The target is a MerR family transcriptional regulator from Bacillota, or possibly one domain of it. Its site is largely helical, with leucines set among glutamates and basic side chains.

Target sequence: MERDAAGRRRYTEKDVSWIQFIKRLKQTGMPIKQIKAYAALRYEGDATLLQRLHLLESHRLGVLEEKEKWETNLNKLEEKIQVYKDLIVNTGHPANSLR

The binder is an antibody Fv, starting as: VH: EVQLVQSGAEVKKPGASVKVSCKASGYTYGMPFLHWVRQAPGQGLEWMGRIDTNDGDTNYAQKFQGRVTMTRDTSISTAYMELSRLRSDDTAVYYCARNFLAYWGQGTLVTVSS VL: QSVLTQPPSVSEAPRQRVTISCSGSSSKINKYKVHWYQQLPGKAPKLLIYYVDRRLAGVSDRFSGSKSGTSASLAISGLQSEDEADYYCAAFDVSEDVKVFGGGTKLTVL

Predicted structure:
């Protein structure tokens, strides 16, 4: 942590990037216990680089599964949208009739 | 480090049910599904289904729909797969796996014989 | 039958290179998100490569993945006796919300 000429606390660019990355981990659903474990490993320095990579890759695999879940949900939604489009055409109710 | 430890081998008669457990040690709650995959002797891998361990939502392969039930007990970090109305062609090693099928249990042999 | 097709077996001499193919037969399969597993005799499967060409940490760079058209391939260079195993491709069928495996390929190192 650096301080300016007035003695006030200043965050470096590295500090901001770190905080933003931690927010990304939270937003992707990493449990707080796992976030704390990751932060502890980073504090230990370069000796834990492989451990940190493994943890993030494990988390990425979980995020990819959640993405697959949403791809399925979107597919089902798009099918329903197409059903309504077909119903409107089949009833002689084109979008222009709403004008 | 997460490890998945499964219950021991079972011998069952046709028509019975089997319930295999899968306990996560070091498991943390998050986004991953827990999957069940089986392998008959000398055969390939066959995906059976998955459970979302956070909310219990399940999805099963069509072949097993109506015979398989997947559950979990979050208090002991354990998932279960129950297969009913067993037949001889259900003889297989049953695996649990998680995190995009990256981490696998040791497998549980279920033998179905008269 | 499997919707992902693999040759039943391949063989090659030590220190050589082998490729194993995986092709989809259904447009309902997300063919471009193919994953590869190694299963040593008596062991659980091990994820090697996901999303066609991304190696999991700790997997040797002798293993690589690629795709061409509707087909994906696993390549193993510098073959070693320890590479003798069954190899499976896998994919996610978005329309059915299921995972599928190929039939497997037995690799023999002669």
């Amino acid at each position: 942590m650096e301080r300016d000429a007035a003695g006030r606390r200043r965050y470096t660019e590295k500090d901001v990037s770190w905080i933003q990355f931690i927010k990304r981990l939270k937003q992707t659903g990493m449990p707080i216990k796992q976030i704390k474990a990751y932060a502890a490993l980073r504090y230990e320095g370069d000796a834990t680089l492989l451990q940190r990579l493994h943890l993030l890759e494990s988390h990425r695999l979980g995020v990819l599964e959640e993405k697959e879940k949403w791809e399925t949900n979107l597919n089902k939604l798009e099918e329903k949208i197409q059903v309504y489009k077909d119903l409107i055409v089949n009833t002689g109710h084109p979008a222009n009739s709403l004008r | 480090e997460v490890q998945l430890v499964q219950s021991g081998a079972e011998v069952k008669k046709p028509g019975a049910s089997v319930k295999v457990s899968c306990k996560a040690s070091g498991y943390t709650y998050g986004m991953p599904f827990l999957h069940w995959v089986r392998q008959a002797p000398g055969q390939g891998l066959e995906w059976m289904g998955r459970i979302d361990t956070n909310d219990g939502d399940t999805n099963y392969a069509q072949k097993f729909q109506g015979r398989v039930t997947m559950t979990r007990d979050t208090s002991i970090s354990t998932a279960y797969m129950e297969l009913s109305r067993l037949r001889s062609d259900d003889t297989a090693v049953y695996y649990c796996a998680r995190n995009f099928l990256a981490y696998w249990g040791q497998g549980t042999l279920v033998t179905v014989s008269s | 039958q499997s919707v992902l097709t693999q040759p039943p077996s391949v063989s090659e001499a030590p220190r050589q290179r082998v490729t194993i193919s995986c092709s989809g037969s259904s447009s309902k399969i997300n063919k471009y998100k193919v994953h590869w597993y190694q299963q040593l005799p008596g062991k659980a499967p091990k994820l090697l490569i996901y999303y066609v060409d991304r190696r999991l940490a700790g997997v040797s760079d002798r293993f690589s993945g690629s795709k061409s058209g509707t087909s994906a391939s696993l390549a193993i260079s510098g073959l070693q006796s320890e590479d003798e195993a069954d190899y499976y491709c896998a994919a996610f069928d978005v329309s059915e919300d299921v995972k599928v495996f190929g039939g497997g390929t037995k690799l023999t190192v002669l």

Binder residues are marked HC (heavy chain) or LC (light chain), unmarked residues are the target's, and numbering is sequential along each chain. All structures and binding changes here are computed, not measured. Each variant is compared with the parent, the best design so far.

## Variant 1

Problem: LC Tyr50 hydrogen-bonds to Arg60 and rests on Leu61 and Leu64, while LC Phe92 touches Glu68 and LC Lys99 salt-bridges it. Is LC Tyr50Arg/Phe92Asn/Lys99Thr a gain-of-affinity change?

Solution: No, predicted affinity falls sharply. The variant cannot be placed reliably, so its contacts are unknown. Losing aromatic packing and putting positive charge beside Arg60 are plausible causes.

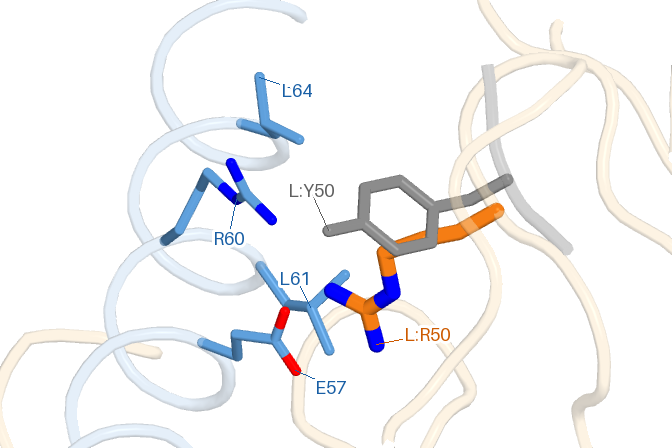
LC Tyr50Arg laid onto the parent's pose near Glu57, Arg60, Leu61 and Leu64, with the old side chain gray, the new one orange and target residues blue. In every panel, a dashed line is a polar contact in that particular model; the text follows the consensus of the predictions, so the two can differ.

## Variant 2

Problem: LC Val94 lies against Glu71. Does LC Val94Arg leave affinity intact?

Solution: Yes, predicted affinity is about the same, and the parent stays. The arginine only grazes Lys76 and finds no glutamate partner. At Glu68, a new hydrogen bond from LC Tyr51 may offset lost packing from LC Phe92.

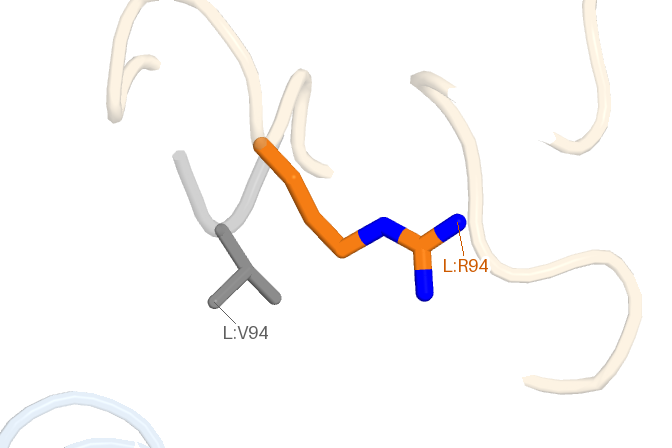
LC Val94Arg, with the parent laid onto the new pose and no target residue near enough to draw.

## Variant 3

Problem: HC Tyr103 touches Ser58, LC Tyr50 covers Arg60, Leu61 and Leu64, and LC Ala57 meets Leu53 while its backbone bonds to Glu57. Would HC Tyr103Gln with LC Tyr50Asn/Ala57Arg be a gain or a loss?

Solution: A predicted loss. HC Gln103 scarcely reaches Ser58, LC Asn50 only brushes the leucines, and LC Arg57 trades the alanine's contacts for His54. HC Asn99 picks up Leu61, but thinner packing overall probably explains the drop.

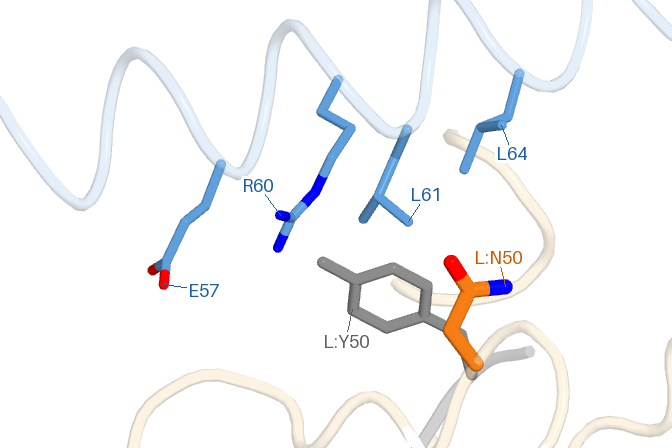
LC Tyr50Asn beside Glu57, Arg60, Leu61 and Leu64.

## Variant 4

Problem: HC Tyr27 has no stable contact, HC Met31 touches Gly62, and LC Ala57 meets Leu53 and Glu57. With HC Tyr27Trp/Met31Tyr and LC Ala57Ile, would the binder hold on more firmly?

Solution: Yes, more firmly in the model, and this becomes the parent. HC Trp27 packs against Gln34 and adds a backbone hydrogen bond to it. HC Tyr31 spans Pro31, Gln34, His59 and Gly62, hydrogen-bonding to His59. LC Ile57 keeps the backbone bond and covers Leu53, His54 and Glu57. The larger side chains likely bury more surface, though their shares cannot be separated.

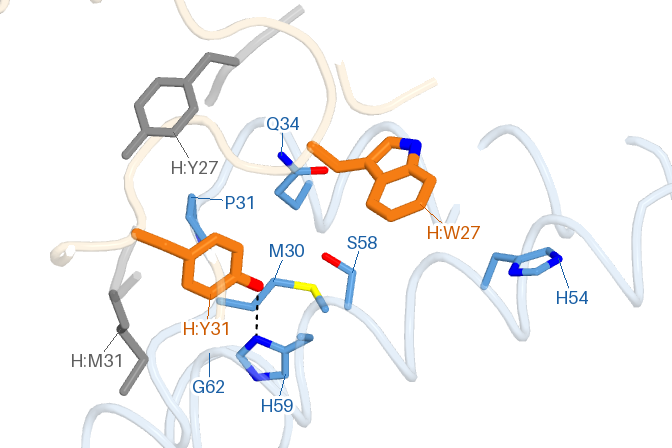
HC Tyr27Trp/Met31Tyr near Pro31, Gln34, Ser58, His59 and Gly62.

## Variant 5

Problem: LC Arg54 sits near the like-charged Arg60, LC Leu56 touches Glu57, and LC Phe92 touches Glu68. Is LC Arg54Leu/Leu56Ile/Phe92Tyr a gain-of-affinity change?

Solution: No, computed affinity is essentially unchanged, and the parent stays. LC Ile56 adds Leu61 and LC Tyr92 hydrogen-bonds to Thr72, but LC Leu54 finds no partner and HC Pro32 leaves Glu66. Small effects may cancel.

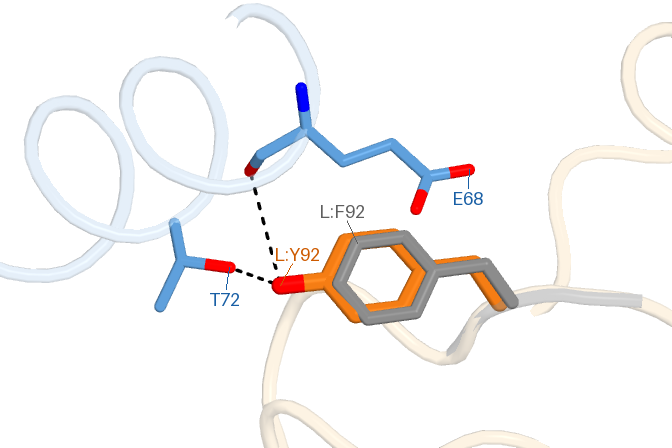
LC Phe92Tyr beside Glu68 and Thr72.

## Variant 6

Problem: The ring of LC Phe92 rests on Glu68. Does LC Phe92His leave affinity intact?

Solution: Yes, modelled affinity is intact, and the change is not kept. Histidine rests on the same glutamate, suggesting that either ring serves here.

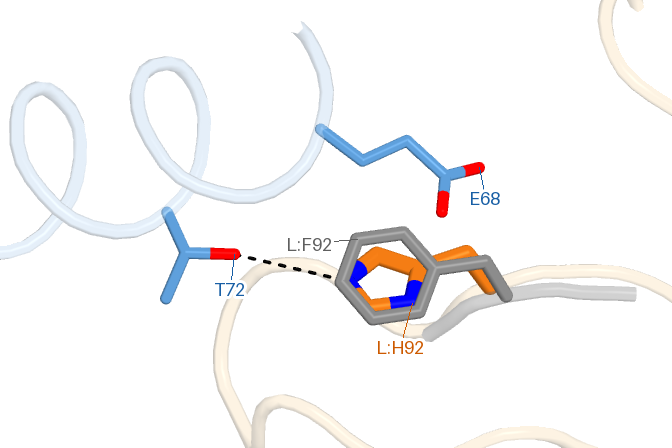
LC Phe92His beside Glu68 and Thr72.

## Variant 7

Problem: HC Asn99 hydrogen-bonds to Ser58, LC Phe92 touches Glu68, and LC Lys99 salt-bridges Glu68. Would HC Asn99Leu with LC Phe92His/Lys99Tyr be a gain or a loss?

Solution: A predicted gain, and all three changes carry forward. HC Leu99 lightly meets Ser58, Leu61, Gly62 and Glu65, while LC Tyr99 skims Glu65 and Glu68. LC His92 and LC Tyr51 now hydrogen-bond to Glu68, although HC Phe100 loses Leu64. Hydrogen bonds may suit Glu68 better than a lysine that is costly to strip of water.

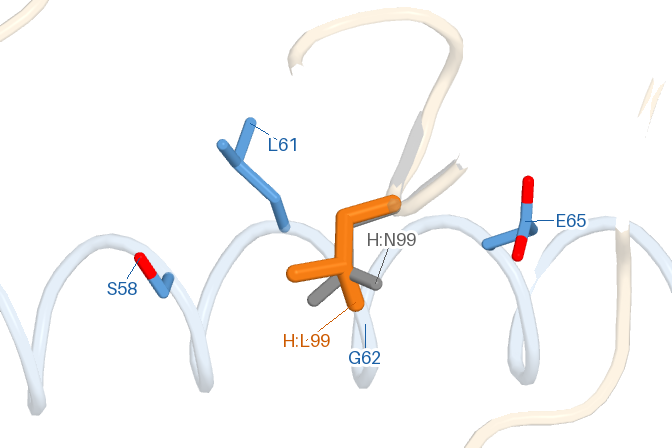
HC Asn99Leu among Ser58, Leu61, Gly62 and Glu65.

## Variant 8

Problem: HC Thr28 only grazes Gln34. With HC Thr28Leu, would the binder hold on more firmly?

Solution: Yes, the predicted hold is firmer, making this the parent. The leucine has no lasting contact itself, so it may act by repositioning its loop. HC Trp27 gains packing with Leu55, HC Tyr31 with Gln34 and HC Leu99 with Ser58. Meanwhile HC Phe33 loses a backbone bond to Glu65, and HC Tyr103 its packing against Ser58.

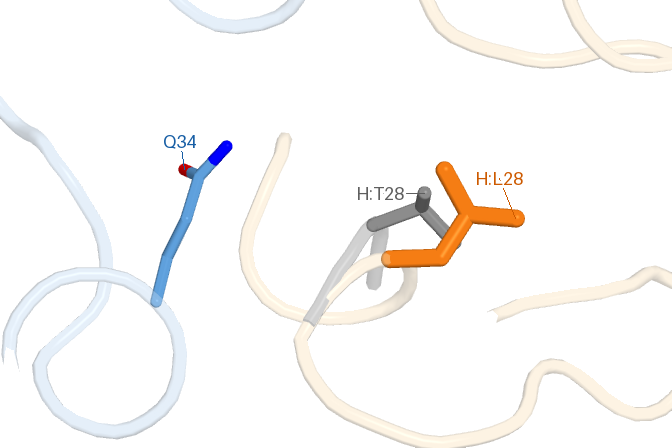
HC Thr28Leu near Gln34.

## Variant 9

Problem: LC Arg54 still places its positive charge near Arg60. Is LC Arg54Leu alone a gain-of-affinity substitution?

Solution: No, predicted affinity hardly moves, so the arginine stays. The leucine does not engage the target, and HC Phe100 slips off Leu64. The charge repulsion apparently costs little.

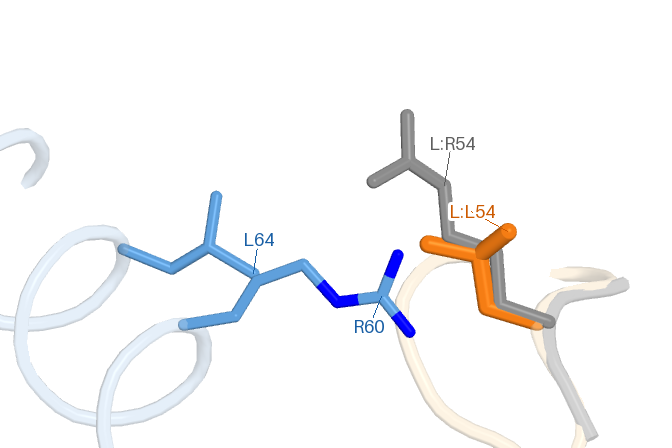
LC Arg54Leu near Arg60 and Leu64.

## Variant 10

Problem: HC Tyr31 covers Pro31, Gln34, His59 and Gly62, hydrogen-bonding to Gln34 and His59. Does HC Tyr31Ser leave affinity intact?

Solution: No, computed affinity drops. Serine merely brushes Gly62 and Glu65, and HC Trp27 loses Lys33 and Leu55. New contacts from HC Pro32 and HC Phe33 around Glu65 do not compensate. Serine keeps a hydroxyl but probably lacks the reach and surface this patch needs.

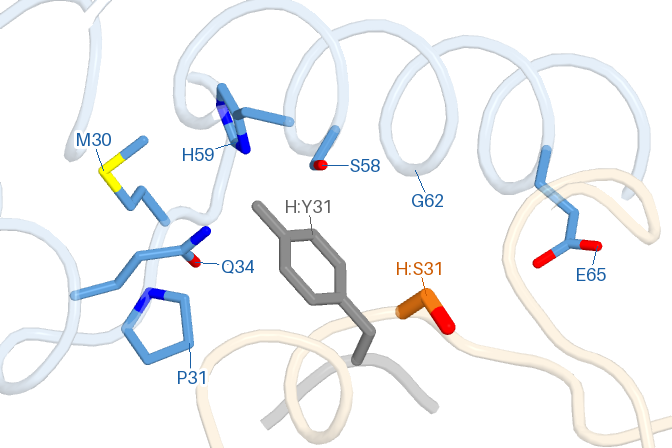
HC Tyr31Ser near Pro31, Gln34, His59, Gly62 and Glu65.

## Variant 11

Problem: HC Leu99 packs against Ser58 and Leu61. LC Tyr50 bonds to Glu57 and Arg60 while covering Leu61 and Leu64, and LC Tyr51 touches Leu64 and bonds to Glu68. Would HC Leu99Tyr with LC Tyr50Lys/Tyr51Phe be a gain or a loss?

Solution: A large predicted loss, with no trustworthy structure to explain it. Crowding at HC position 99, positive charge beside Arg60 and the missing LC hydroxyls could each contribute.

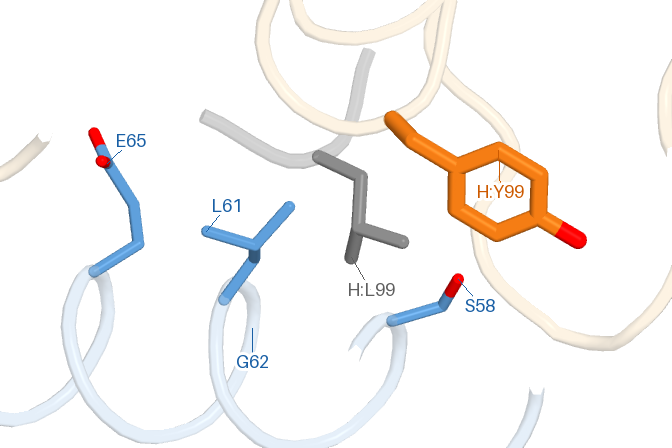
HC Leu99Tyr with Ser58, Leu61, Gly62 and Glu65.

## Variant 12

Problem: LC Tyr99 only skims Glu65 and Glu68. With LC Tyr99Lys restoring the starting residue, would the binder hold on more firmly?

Solution: No, less firmly in the model. The salt bridge to Glu68 returns and LC Ser95 gains a backbone bond to Lys76. However, Glu68 loses its LC His92 hydrogen bond and LC Val94 packing, and HC Trp27 leaves Leu55. The bridge seems worth less than the contacts it displaces.

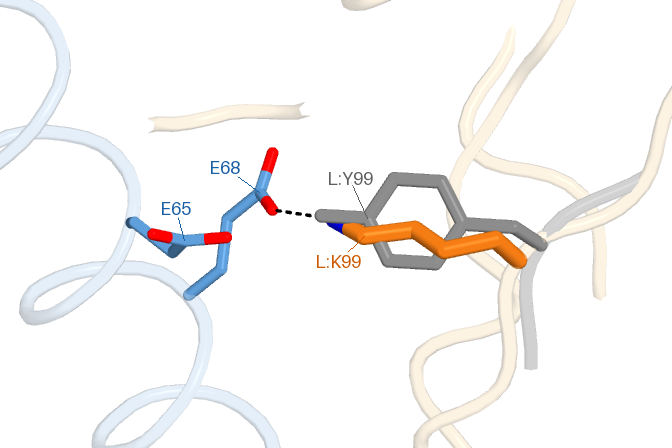
LC Tyr99Lys beside Glu65 and Glu68.

## Variant 13

Problem: HC Tyr31 links Gln34 and His59, LC Ile57 covers Leu53, His54 and Glu57, and LC Val94 meets Glu68, Glu71 and Thr72. Is HC Tyr31Leu with LC Ile57Arg/Val94Asn a gain-of-affinity change?

Solution: No, it greatly reduces predicted affinity. HC Leu31 disengages, LC Arg57 retains only His54, and LC Asn94 hardly reaches Thr72. HC Trp27 and HC Leu99 also lose packing. These widespread losses likely outweigh new polar contacts, including a salt bridge from LC Lys33 to Glu71.

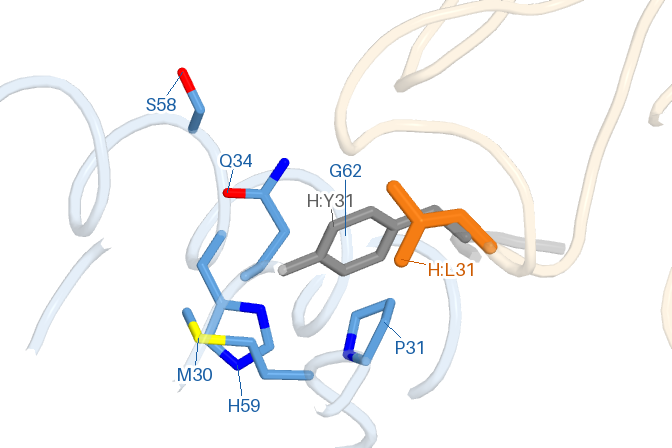
HC Tyr31Leu near Pro31, Gln34, His59 and Gly62.

## Variant 14

Problem: LC Tyr50 contacts Glu57, Arg60, Leu61 and Leu64, LC Ile57 covers Leu53, His54 and Glu57, and LC Asp97 touches Thr72. Does LC Tyr50Glu/Ile57Arg/Asp97Asn leave affinity intact?

Solution: No, modelled affinity drops steeply. LC Glu50 salt-bridges Arg60 and keeps Leu61 but gives up Glu57 and Leu64. LC Arg57 holds only His54, LC Asn97 still touches Thr72, and HC Asp52 loses its bridge to Lys69. Matching a charge apparently cannot repay the lost contacts.

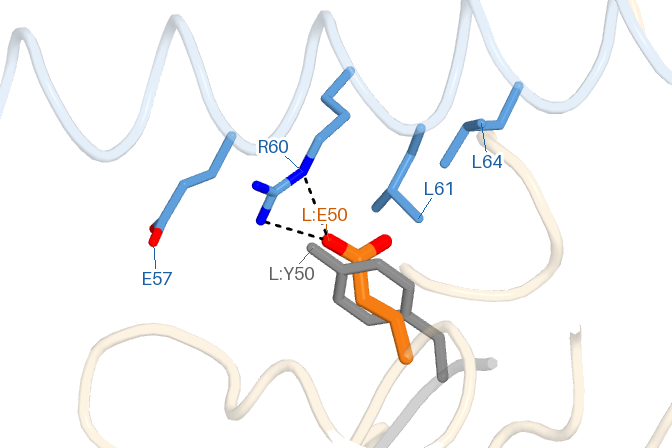
LC Tyr50Glu beside Glu57, Arg60, Leu61 and Leu64.

## Variant 15

Problem: LC Arg54 lies near Arg60, LC His92 hydrogen-bonds to Glu68, and LC Tyr99 skims Glu65 and Glu68. Would LC Arg54His/His92Leu/Tyr99Asp be a gain or a loss?

Solution: A predicted loss. LC His54 grazes Arg60, LC Leu92 touches Glu68 without bonding, and LC Asp99 makes no lasting contact. LC Lys33 gains Glu68 and Glu71, but HC Trp27, HC Leu99 and LC Val94 shed packing. The missing hydrogen bond and an added acid near glutamates may both hurt.

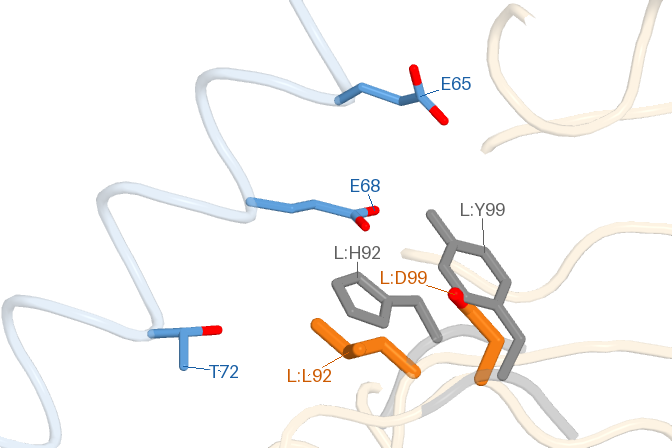
LC His92Leu/Tyr99Asp near Glu65, Glu68 and Thr72.

## What the target wants

The best design is variant 8, which combines HC Tyr27Trp/Thr28Leu/Met31Tyr/Asn99Leu with LC Ala57Ile/Phe92His/Lys99Tyr. It is predicted to bind far better than the start, through a confidently modelled interface.

Final sequence: VH: EVQLVQSGAEVKKPGASVKVSCKASGWLYGYPFLHWVRQAPGQGLEWMGRIDTNDGDTNYAQKFQGRVTMTRDTSISTAYMELSRLRSDDTAVYYCARLFLAYWGQGTLVTVSS VL: QSVLTQPPSVSEAPRQRVTISCSGSSSKINKYKVHWYQQLPGKAPKLLIYYVDRRLIGVSDRFSGSKSGTSASLAISGLQSEDEADYYCAAHDVSEDVYVFGGGTKLTVL

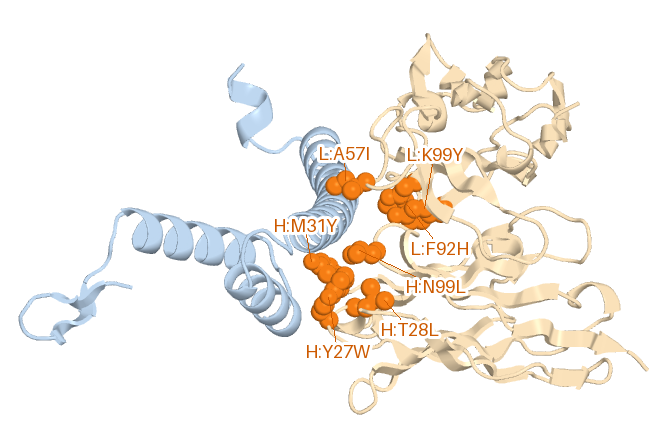
The final complex, with the target pale blue, the binder pale orange and side chains that differ from the start as orange spheres.

The predictions favor broad packing, especially by rings that also hydrogen-bond. HC Trp27 and HC Tyr31 cover the patch around Gln34, probably helped indirectly by HC Leu28. LC Ile57 supplies hydrophobic bulk at Leu53 and His54, while HC Leu99, HC Phe100 and LC Tyr50 gather around Leu61. Glu68 takes hydrogen bonds from LC Tyr51 and LC His92, with tyrosine preferred over lysine at LC position 99. The original polar pairs remain, HC His35 with Glu65 and HC Asp52 with Lys69.

The predictions disfavor shrinking HC Tyr31 or trading packing and hydrogen bonds for a salt bridge. Every variant that replaces LC Tyr50 or introduces LC Arg57 fares worse, although neither change is tested alone. Removing the like charge at LC Arg54 brings no computed benefit. Charged as this surface is, the modelled gains come from uncharged side chains that fit it.